The target is an ExbD/TolR family protein from Pseudomonadota.

Target sequence: PPPSTNPPDKDPVVHTVVIDFDGTIYWDNDALPNQAAVDAKMVEIGALPVADQPEVHIKPNKLVDYGAVAAVMASAQRNSVKKMGMVGNEQYV

Starting antibody Fv, with heavy (HC) and light (LC) chains each numbered sequentially: VH: QVQLQESGGDLVKPGGSLRLSCAASGFTFSNYYMNWVRQAPGKGLEWLSSIWGSRGDANYADSVKGRFTISRDNAKNSLYLQMNSLRAEDTAVYYCARDLGEFAFPSAFAYWGQGTLVTVSS VL: QSALTQPPSASGSPGQSVTISCTGTSSDFLNAKFLSWYQQHPGKAPKLMIYEVSKRPSGVPDRFSGSKSGNTASLTVSGLQAEDEADYFCSSLEDYIHYVFGGGTKLTVL

Modelled complex:
């Protein structure tokens, strides 16, 4: 049979990383238990060629300690996650 | 060499709309936070908005939230600011600015355009 | 949003040192490493002089230095030269997302 004629979807995959006020990390709404779980996510992304990497959108709570934010950013950098950015966490209840 | 050039500044009446553009060159545009900053005549600097990523997720200063929309076109190396419901206090030189860090969280504005003047007057 | 407070003016003679202060409203606000300083000559765009409290971009002379103690950041310009006459603005990143600028300090070289 002929190969598919549909082109791949070019919209980027996005993962949302919420850093809550107490430092708890939610990855796509799932709470991660510890830093090792965060690192594991970053390793998986970093293993991809840059063109195939998802965008990682980091949304820190405005009251969260900088150390928690810095730890997430450092893990991404260590693991060569290239498409990472910090965006507003201004969702309203 | 990094270059940023704003355009689209004009004289408009209160309540009007205007769209500013910023043409970028000399760097991988899609990898950086891009920003708009304004300066009213004889006054200080005011950050207005930042944008990163493909979804148009953006942050805004309270003074412009709901009236201004930042956007980017990575294929054209261009940044935009759509300004609606303009007021006299929006009169300013508007600068396009690139953040310092590639792929990094926001830091500081390392490169600036020369600005474009918006005047809102009856 | 919080404001950063700067003196409106500062002055010094050629060859002397001048320090410009920038005071924030809380220590967490100024403890972030996002503190930066900009120089602006009349009719020109701002130029980044200091980032991350004390780092200089390439091309900025080492007579410009930054520091921070508690809620107060300082920009020190040593060996003052006529071209240092300009407005100086501090800036920080409030709540990880929103930039704020100080009101600016006009530096006059006497």
């Amino acid at each position: 049979p002929p190969p598919s004629t549909n082109p791949p979807d070019k919209d980027p995959v996005v993962h949302t990383v919420v850093i809550d006020f107490d430092g708890t990390i939610y990855w796509d709404n799932d709470a991660l238990p510890n830093q090792a779980a965060v690192d594991a996510k970053m390793v998986e992304i970093g293993a991809l060629p840059v063109a195939d990497q998802p965008e990682v959108h980091i949304k820190p709570n405005k009251l969260v300690d900088y150390g928690a934010v810095a730890a997430v950013m450092a893990s991404a950098q260590r693991n060569s996650v290239k498409k990472m950015g910090m965006v507003g966490n201004e969702q309203y209840v | 060499q990094v270059q940023l050039q704003e355009s689209g500044g004009d004289l408009v009446k209160p309540g009007g709309s205007l769209r500013l553009s910023c043409a970028a060159s000399g760097f991988t545009f899609s990898n950086y936070y891009m920003n708009w900053v304004r300066q009213a005549p004889g006054k200080g600097l005011e950050w207005l908005s930042s944008i990163w990523g493909s979804r148009g997720d953006a942050n805004y200063a309270d003074s412009v939230k709901g009236r201004f929309t930042i956007s980017r076109d990575n294929a054209k190396n261009s940044l935009y600011l759509q300004m609606n419901s303009l007021r006299a206090e929006d009169t300013a030189v508007y600068y396009c600015a690139r953040d310092l860090g590639e792929f990094a969280f926001p830091s500081a504005f390392a490169y600036w355009g020369q600005g474009t003047l918006v005047t809102v007057s009856s | 949003q919080s404001a950063l407070t700067q003196p409106p003016s500062a002055s010094g003679s050629p060859g002397q040192s001048v320090t410009i202060s920038c005071t924030g409203t809380s220590s967490d606000f100024l403890n972030a490493k996002f503190l930066s300083w900009y120089q602006q000559h009349p009719g020109k765009a701002p130029k980044l002089m200091i980032y991350e409290v004390s780092k200089r971009p390439s091309g900025v002379p080492d007579r410009f230095s930054g520091s921070k103690s508690g809620n107060t950041a300082s920009l020190t310009v040593s060996g003052l030269q006529a071209e240092d006459e300009a407005d100086y603005f501090c800036s920080s990143l409030e709540d990880y997302i929103h930039y704020v600028f100080g009101g600016g300090t006009k530096l006059t070289v006497l």

All structures and binding outcomes here were computed, not measured.

The first mutant was HC W52N + HC F103E. HC W52 had rested against target residues H57, K83, M84 and G85, and HC F103 against K82 and K83. In the model, the pair rendered the binder far less sticky than the parent sequence. No reliable pose emerged, but trading large aromatics for smaller polar side chains probably removed too much packing surface.

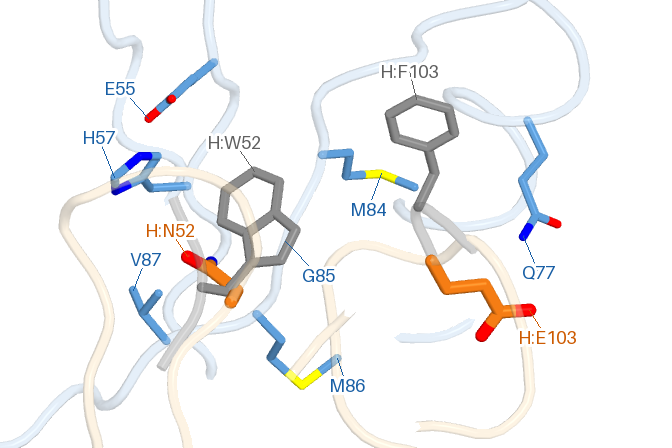
HC W52N + HC F103E laid onto the parent's pose near target H57, M84 and G85, with old side chains gray, new ones orange and target residues blue. Throughout, dashed lines are the polar contacts of just the one model drawn; the text goes by what most predictions agree on, which may be fewer bonds.

HC Y33A + HC F103L again replaced the phenylalanine beside target K82 and K83, along with a tyrosine that touched G85 and M86 and hydrogen-bonded to the M86 backbone. Predicted binding stayed about level, and the parent was kept. The alanine made no lasting contact, while the leucine met K82 and M84. Either the tyrosine was dispensable here or the leucine offset its loss.

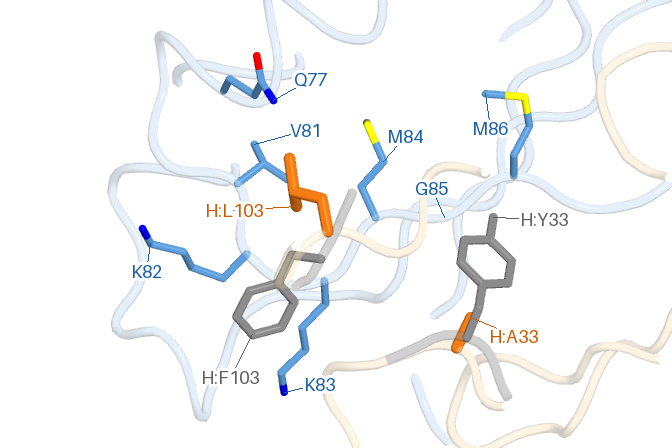
HC Y33A + HC F103L near target K82, M84, G85 and M86.

HC W52M + HC S54I changed the tryptophan over target H57 and K83 through G85, plus a serine that touched P12 and hydrogen-bonded to E55 through both backbone and side chain. Computationally, this mutant bound unfavorably compared with the parent. Methionine reached only H57 and G85. Isoleucine met K83 and kept the backbone bond, but had no hydroxyl for E55. Either loss could have mattered.

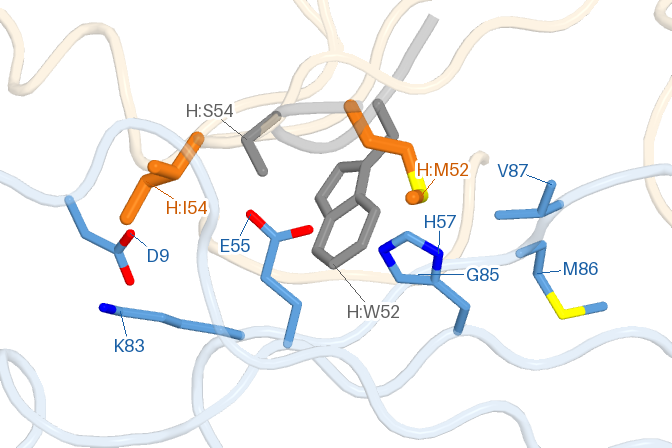
HC W52M + HC S54I near target E55, H57, K83 and G85.

In HC G53R + HC P106A, the original glycine had grazed target E55 and the proline had leaned on M86. Next to the parent, the mutant was predicted to bind worse. Its pose was too uncertain to interpret, though both glycine and proline can set loop shapes that other residues struggle to reproduce.

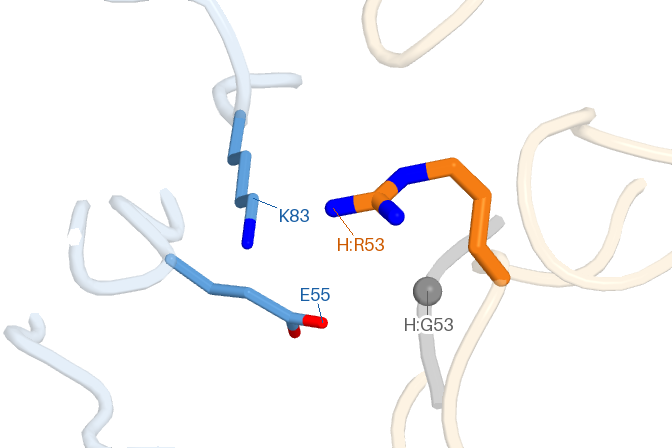
HC G53R near target E55 and K83.

HC R55S + HC F105H replaced an arginine lying against target V14 and a phenylalanine against M73 and M86. The substitutions left the modelled binder about as sticky as the parent, which was retained. Serine made no consistent contact, but histidine still reached both methionines, suggesting that one flat ring could stand in for another.

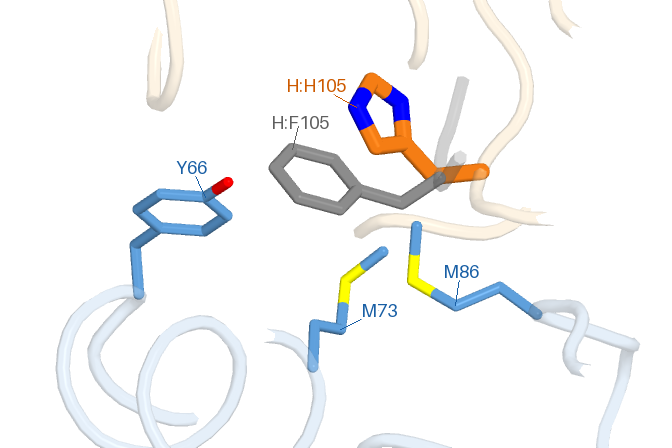
HC F105H near target M73 and M86.

HC P106R + LC F34Y altered the proline on target M86 and a phenylalanine on Y66. Predicted binding dropped. With no dependable pose, the cause remained unclear, although a long, charged arginine seemed an awkward replacement for a compact ring beside methionine.

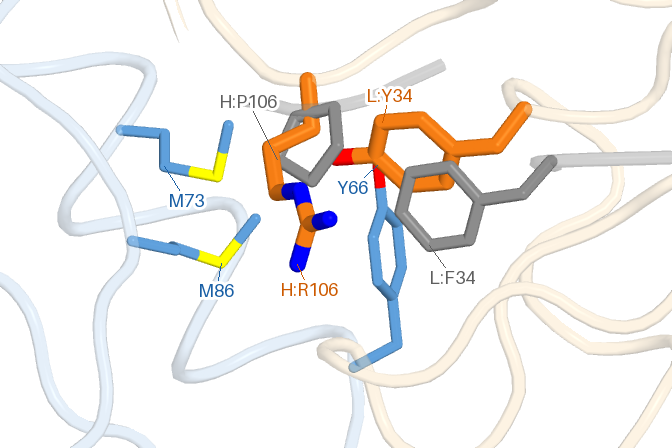
HC P106R + LC F34Y near target Y66, M73 and M86.

HC F105G + LC L30G removed the ring touching target M73 and M86, along with a leucine that had no stable target contact. Computationally, the mutant bound favorably compared with the parent, and it became the new parent sequence. HC G105 formed backbone-to-backbone hydrogen bonds with target M84 and M86. LC G30 only brushed Y66, and LC F34 gained M86 as HC Y33 stopped packing against it. Losing the ring plausibly let CDR-H3 lie close enough to pair with the target's backbone, though the LC substitution may have contributed.

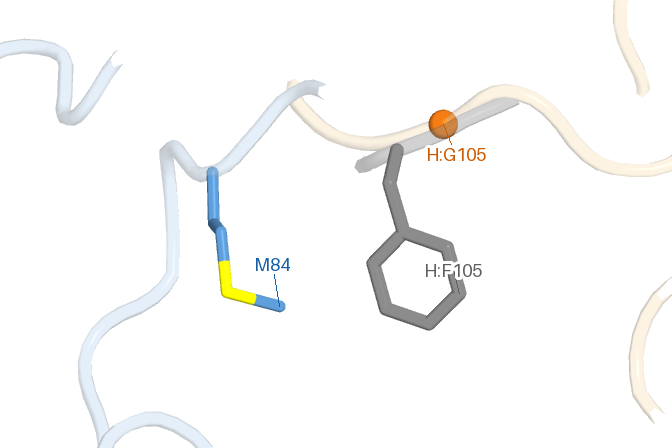
HC F105G near target M84, with the old binder laid onto the new pose.

HC Y33V + LC F34V came next. The tyrosine had touched target G85 and bonded to the M86 backbone, while the phenylalanine sat against M86. Relative to the new parent, the mutant was predicted to bind far worse. Neither valine held a contact, and HC G105 lost its backbone bonds. Since HC Y33A had been tolerated earlier, the damage may have come from losing LC F34, or from the new arrangement relying more on the tyrosine.

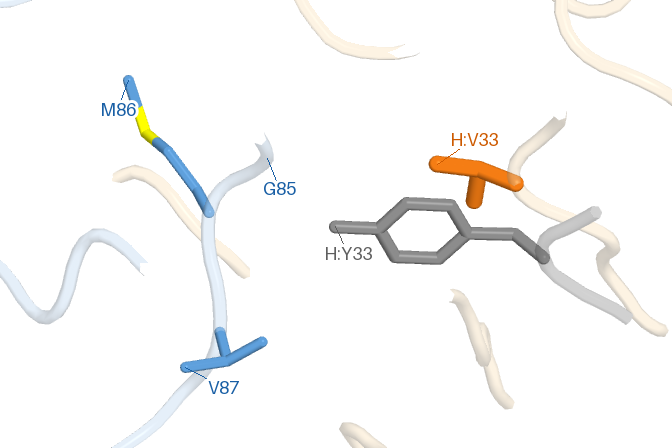
HC Y33V near target G85, M86 and V87.

HC S54T + LC G30S enlarged the serine at target P12 and E55 and the glycine skimming Y66. In the model, this made the binder less sticky. Threonine preserved the E55 hydrogen bonds, and LC S30 made no steady contact. However, LC K33 lost target M73 and LC F34 lost M86, hinting that CDR-L1 sat best with glycine's flexibility.

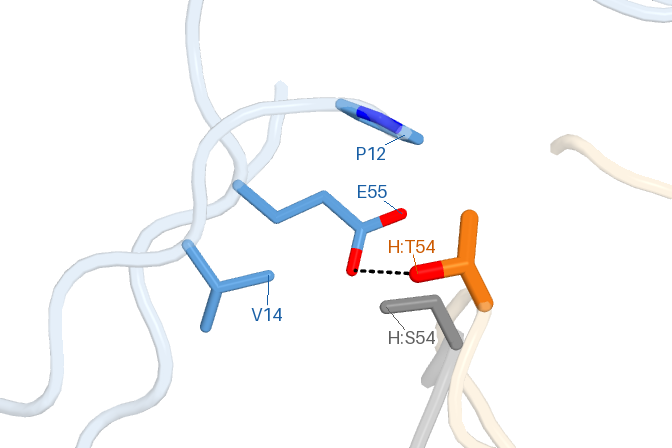
HC S54T near target P12, V14 and E55.

HC G105P + LC N31L replaced the glycine paired with target M84 and M86 and an asparagine that touched and hydrogen-bonded to Y66. Computed binding fell sharply. The proline touched M73 but made no backbone bonds, and the leucine found no stable partner. Proline lacks an amide hydrogen and restricts the backbone, making it the likelier culprit.

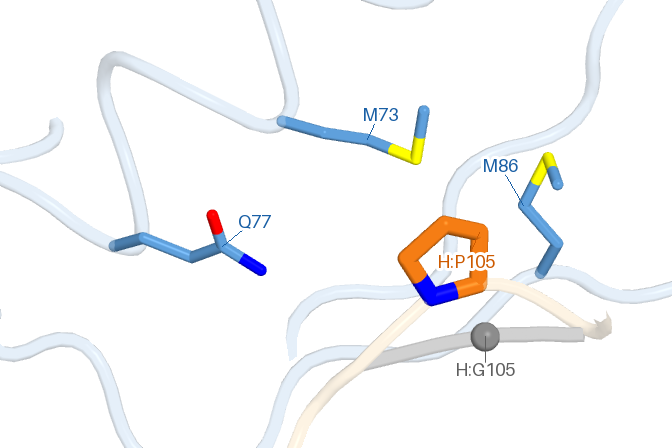
HC G105P near target M73 and M86, with the old binder laid onto the new pose.

In HC D57N + LC Y96F, the aspartate had hydrogen-bonded to target H57 and touched V87. The tyrosine had nestled among P60, V64, Y66, V69 and M86, bonding to the backbone of V64 and Y66. Computationally, the mutant compared unfavorably with the parent. Asparagine only grazed H57 and Q91, while phenylalanine kept the packing without the hydrogen bonds. These conservative swaps probably cost polar anchors, and HC G105 also lost its bond to M84.

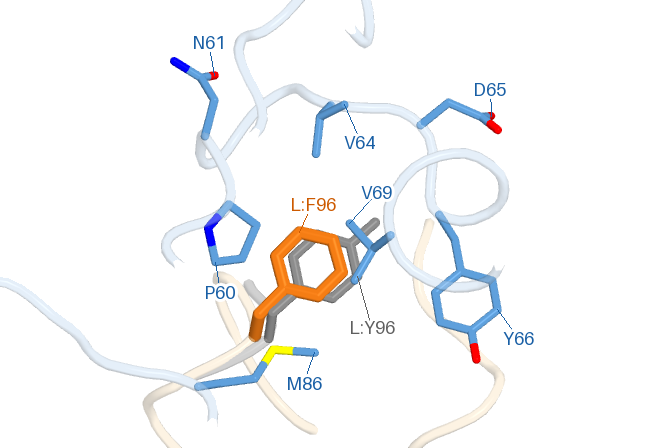
LC Y96F near target P60, V64, Y66 and V69.

LC N31L + LC I97Y changed the asparagine bonded to target Y66 and an isoleucine resting on V87 and G88. Next to the parent, this mutant was predicted to bind better, and both substitutions were carried forward. The leucine lay against Y66. The tyrosine spanned K59, P60, K62 and V87 and hydrogen-bonded to the P60 backbone. Its longer reach and polar tip offered a likely explanation, though neither substitution was tested alone.

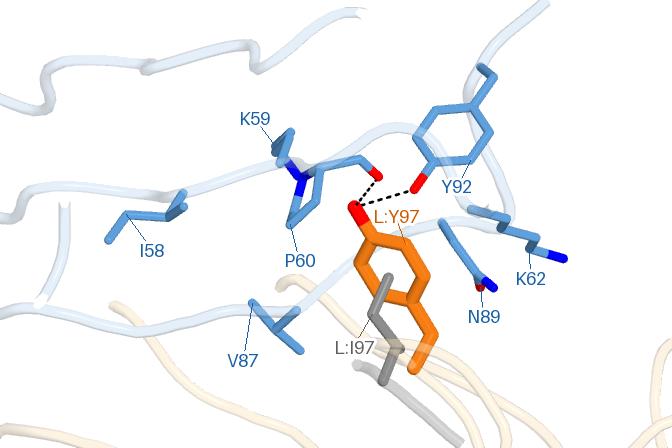
LC I97Y near target K59, P60, K62 and V87.

HC G105F + LC G30L restored the starting residues in place of the glycines that paired with target M84 and M86 and brushed Y66. The reversal rendered the modelled binder less sticky. Phenylalanine contacted Y66, M73 and M86, and leucine had no steady contact. HC A104 picked up a backbone bond to M84, but the pairing at HC position 105 was gone, and side-chain packing apparently did not make up for it.

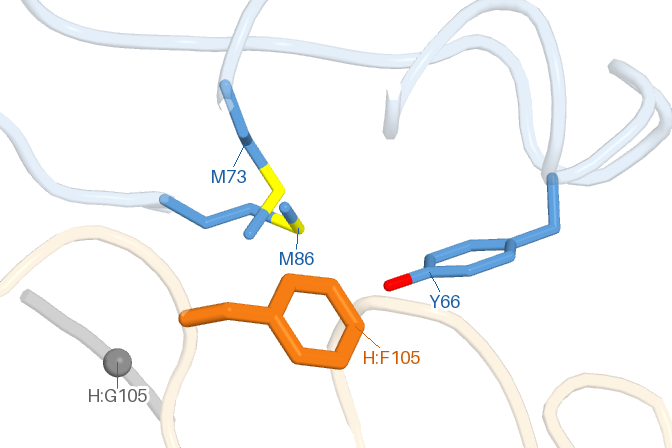
HC G105F near target Y66, M73 and M86, with the old binder laid onto the new pose.

HC R55L + LC Y96F replaced the arginine on target V14 and the tyrosine bonded to the V64 and Y66 backbone. Predicted binding declined. Leucine touched V14 and H57. Phenylalanine kept most of the packing but again lacked the hydrogen bonds, and neighboring LC Y97 lost its bond to P60. A second setback involving LC Y96F pointed toward the hydroxyl's importance.

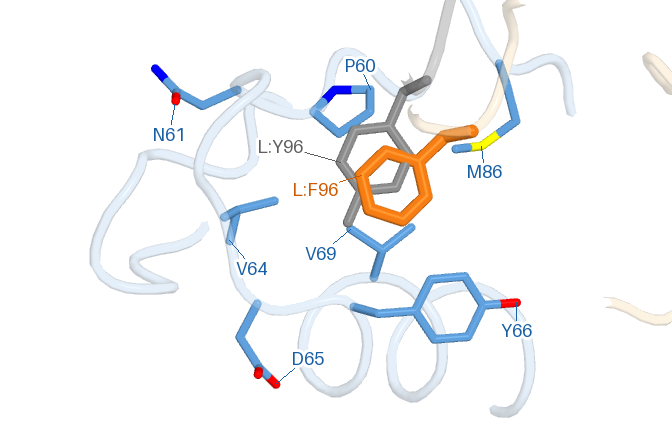
LC Y96F near target P60, V64, Y66 and M86.

HC R55F + HC A104W put aromatics in place of the arginine on target V14 and an alanine just reaching K82 and M84. Computationally, the mutant bound far less favorably than the parent. Phenylalanine met E55, H57 and V87, and tryptophan met M73, A76 and Q77, but HC G105 lost its bond to M86. The bulky tryptophan may have pushed its neighbor out of position.

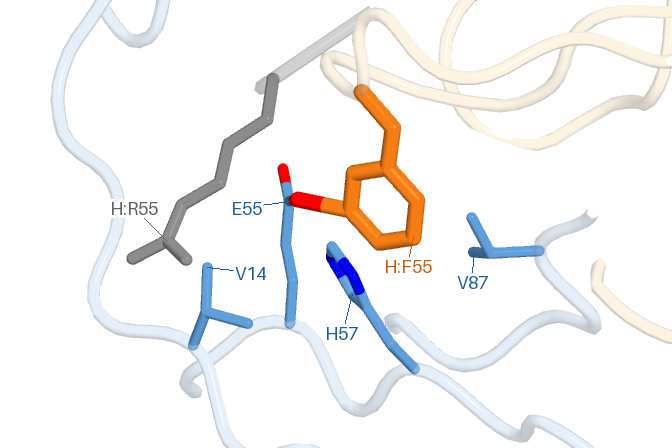
HC R55F near target V14, E55, H57 and V87.

HC G105Y + LC Y97I changed the glycine paired with target M84 and M86 and the tyrosine spanning K59, P60, K62 and V87. Next to the parent, the mutant was predicted to bind much worse. HC Y105 touched M73 and hydrogen-bonded to Q77, while the isoleucine reached only G88. Giving up both the backbone pairing and the P60 bond probably outweighed these new contacts.

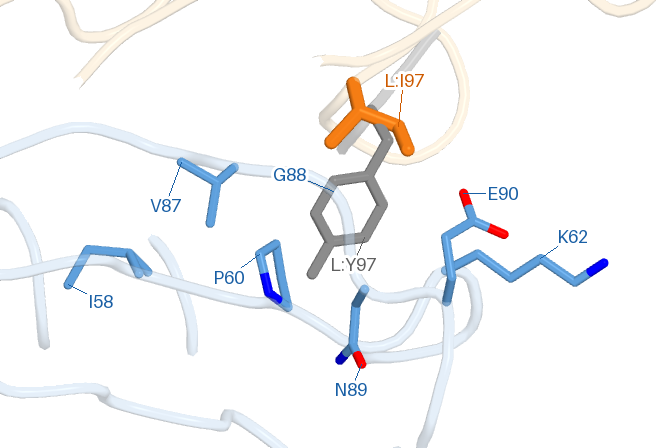
LC Y97I near target P60, K62, V87 and G88.

In HC Y33F + LC D95Y, the old tyrosine had touched target G85 and bonded to the M86 backbone, and the aspartate had formed a salt bridge with K62. In the model, the pair made the binder less sticky. Phenylalanine touched G85 and V87 without the hydrogen bond. LC Y95 still met K62 but offered no opposing charge, and LC Y96 lost its hold on V64. Given the earlier tolerance of HC Y33A, the missing salt bridge was a reasonable suspect.

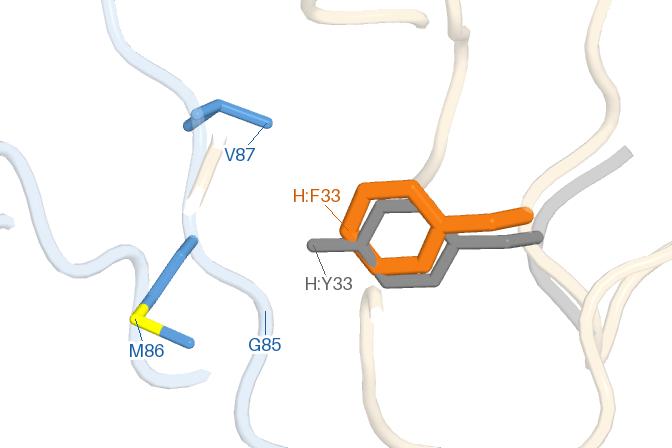
HC Y33F near target G85, M86 and V87.

HC G53A + HC N59D altered a glycine grazing target E55 and H57 and an asparagine bonded to the G88 backbone. Computed binding dropped steeply. Aspartate kept a bond to G88, and alanine had no lasting contact. Nearby, HC W52 gained hydrogen bonds to E55 and H57 but lost K83, while HC S54 lost P12. These shifts did not clearly explain so large a drop, though CDR-H2 may have needed its glycine.

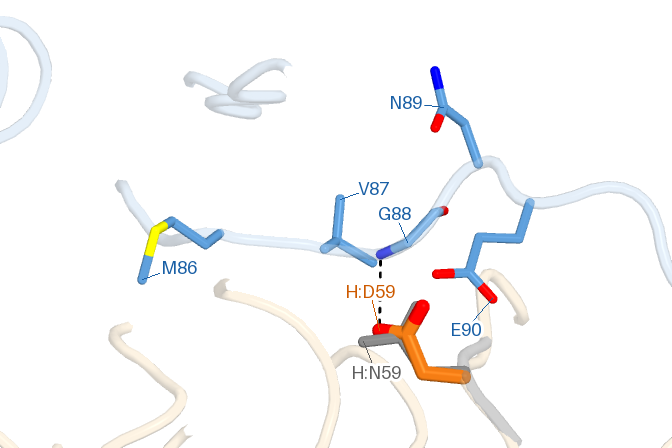
HC N59D near target V87, G88 and E90.

The best design overall carried HC F105G + LC L30G + LC N31L + LC I97Y. It was predicted to bind far better than the starting antibody, with moderate confidence in the modelled interface.

Final sequence: VH: QVQLQESGGDLVKPGGSLRLSCAASGFTFSNYYMNWVRQAPGKGLEWLSSIWGSRGDANYADSVKGRFTISRDNAKNSLYLQMNSLRAEDTAVYYCARDLGEFAGPSAFAYWGQGTLVTVSS VL: QSALTQPPSASGSPGQSVTISCTGTSSDFGLAKFLSWYQQHPGKAPKLMIYEVSKRPSGVPDRFSGSKSGNTASLTVSGLQAEDEADYFCSSLEDYYHYVFGGGTKLTVL

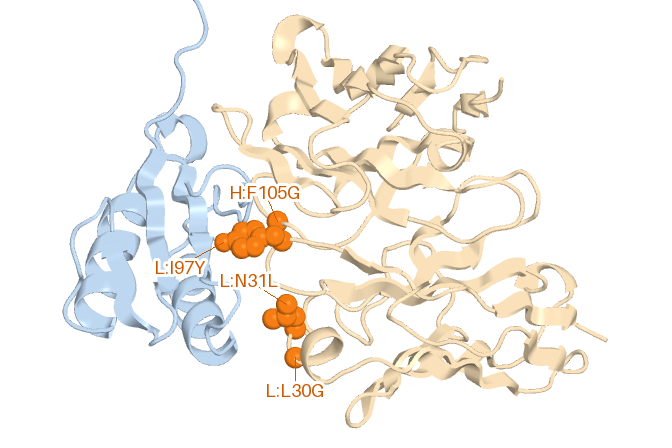
The final complex, with the target pale blue, the binder pale orange and side chains that differ from the start shown as orange spheres.

For this target, the predictions favored hydrogen bonds to exposed backbone, supported by aromatic packing. Glycine at HC 105 paired with target M84 and M86, with HC Y33, HC P106 and LC F34 gathered around G85 and M86. Tyrosines at LC 96 and 97 supplied both rings for packing and hydrogen bonds to the backbone of P60, V64 and Y66. In CDR-L1, the preferred combination had glycine at position 30 and leucine at 31, against target Y66.

Elsewhere, the models favored keeping the broad ring of HC W52 over target H57 and K83 through G85, the small hydroxyl of HC S54 at E55, and the amide of HC N59 at G88. Aspartates at HC 57 and LC 95 complemented target K59 and K62.

The predictions argued against bulk at HC 104 and 105, replacing HC G53 or HC P106, and stripping the hydroxyl from LC Y96 or the charge from either aspartate. Because the substitutions came in pairs, these preferences remain inferences, but new side-chain contacts repeatedly failed to compensate when backbone hydrogen bonds were lost.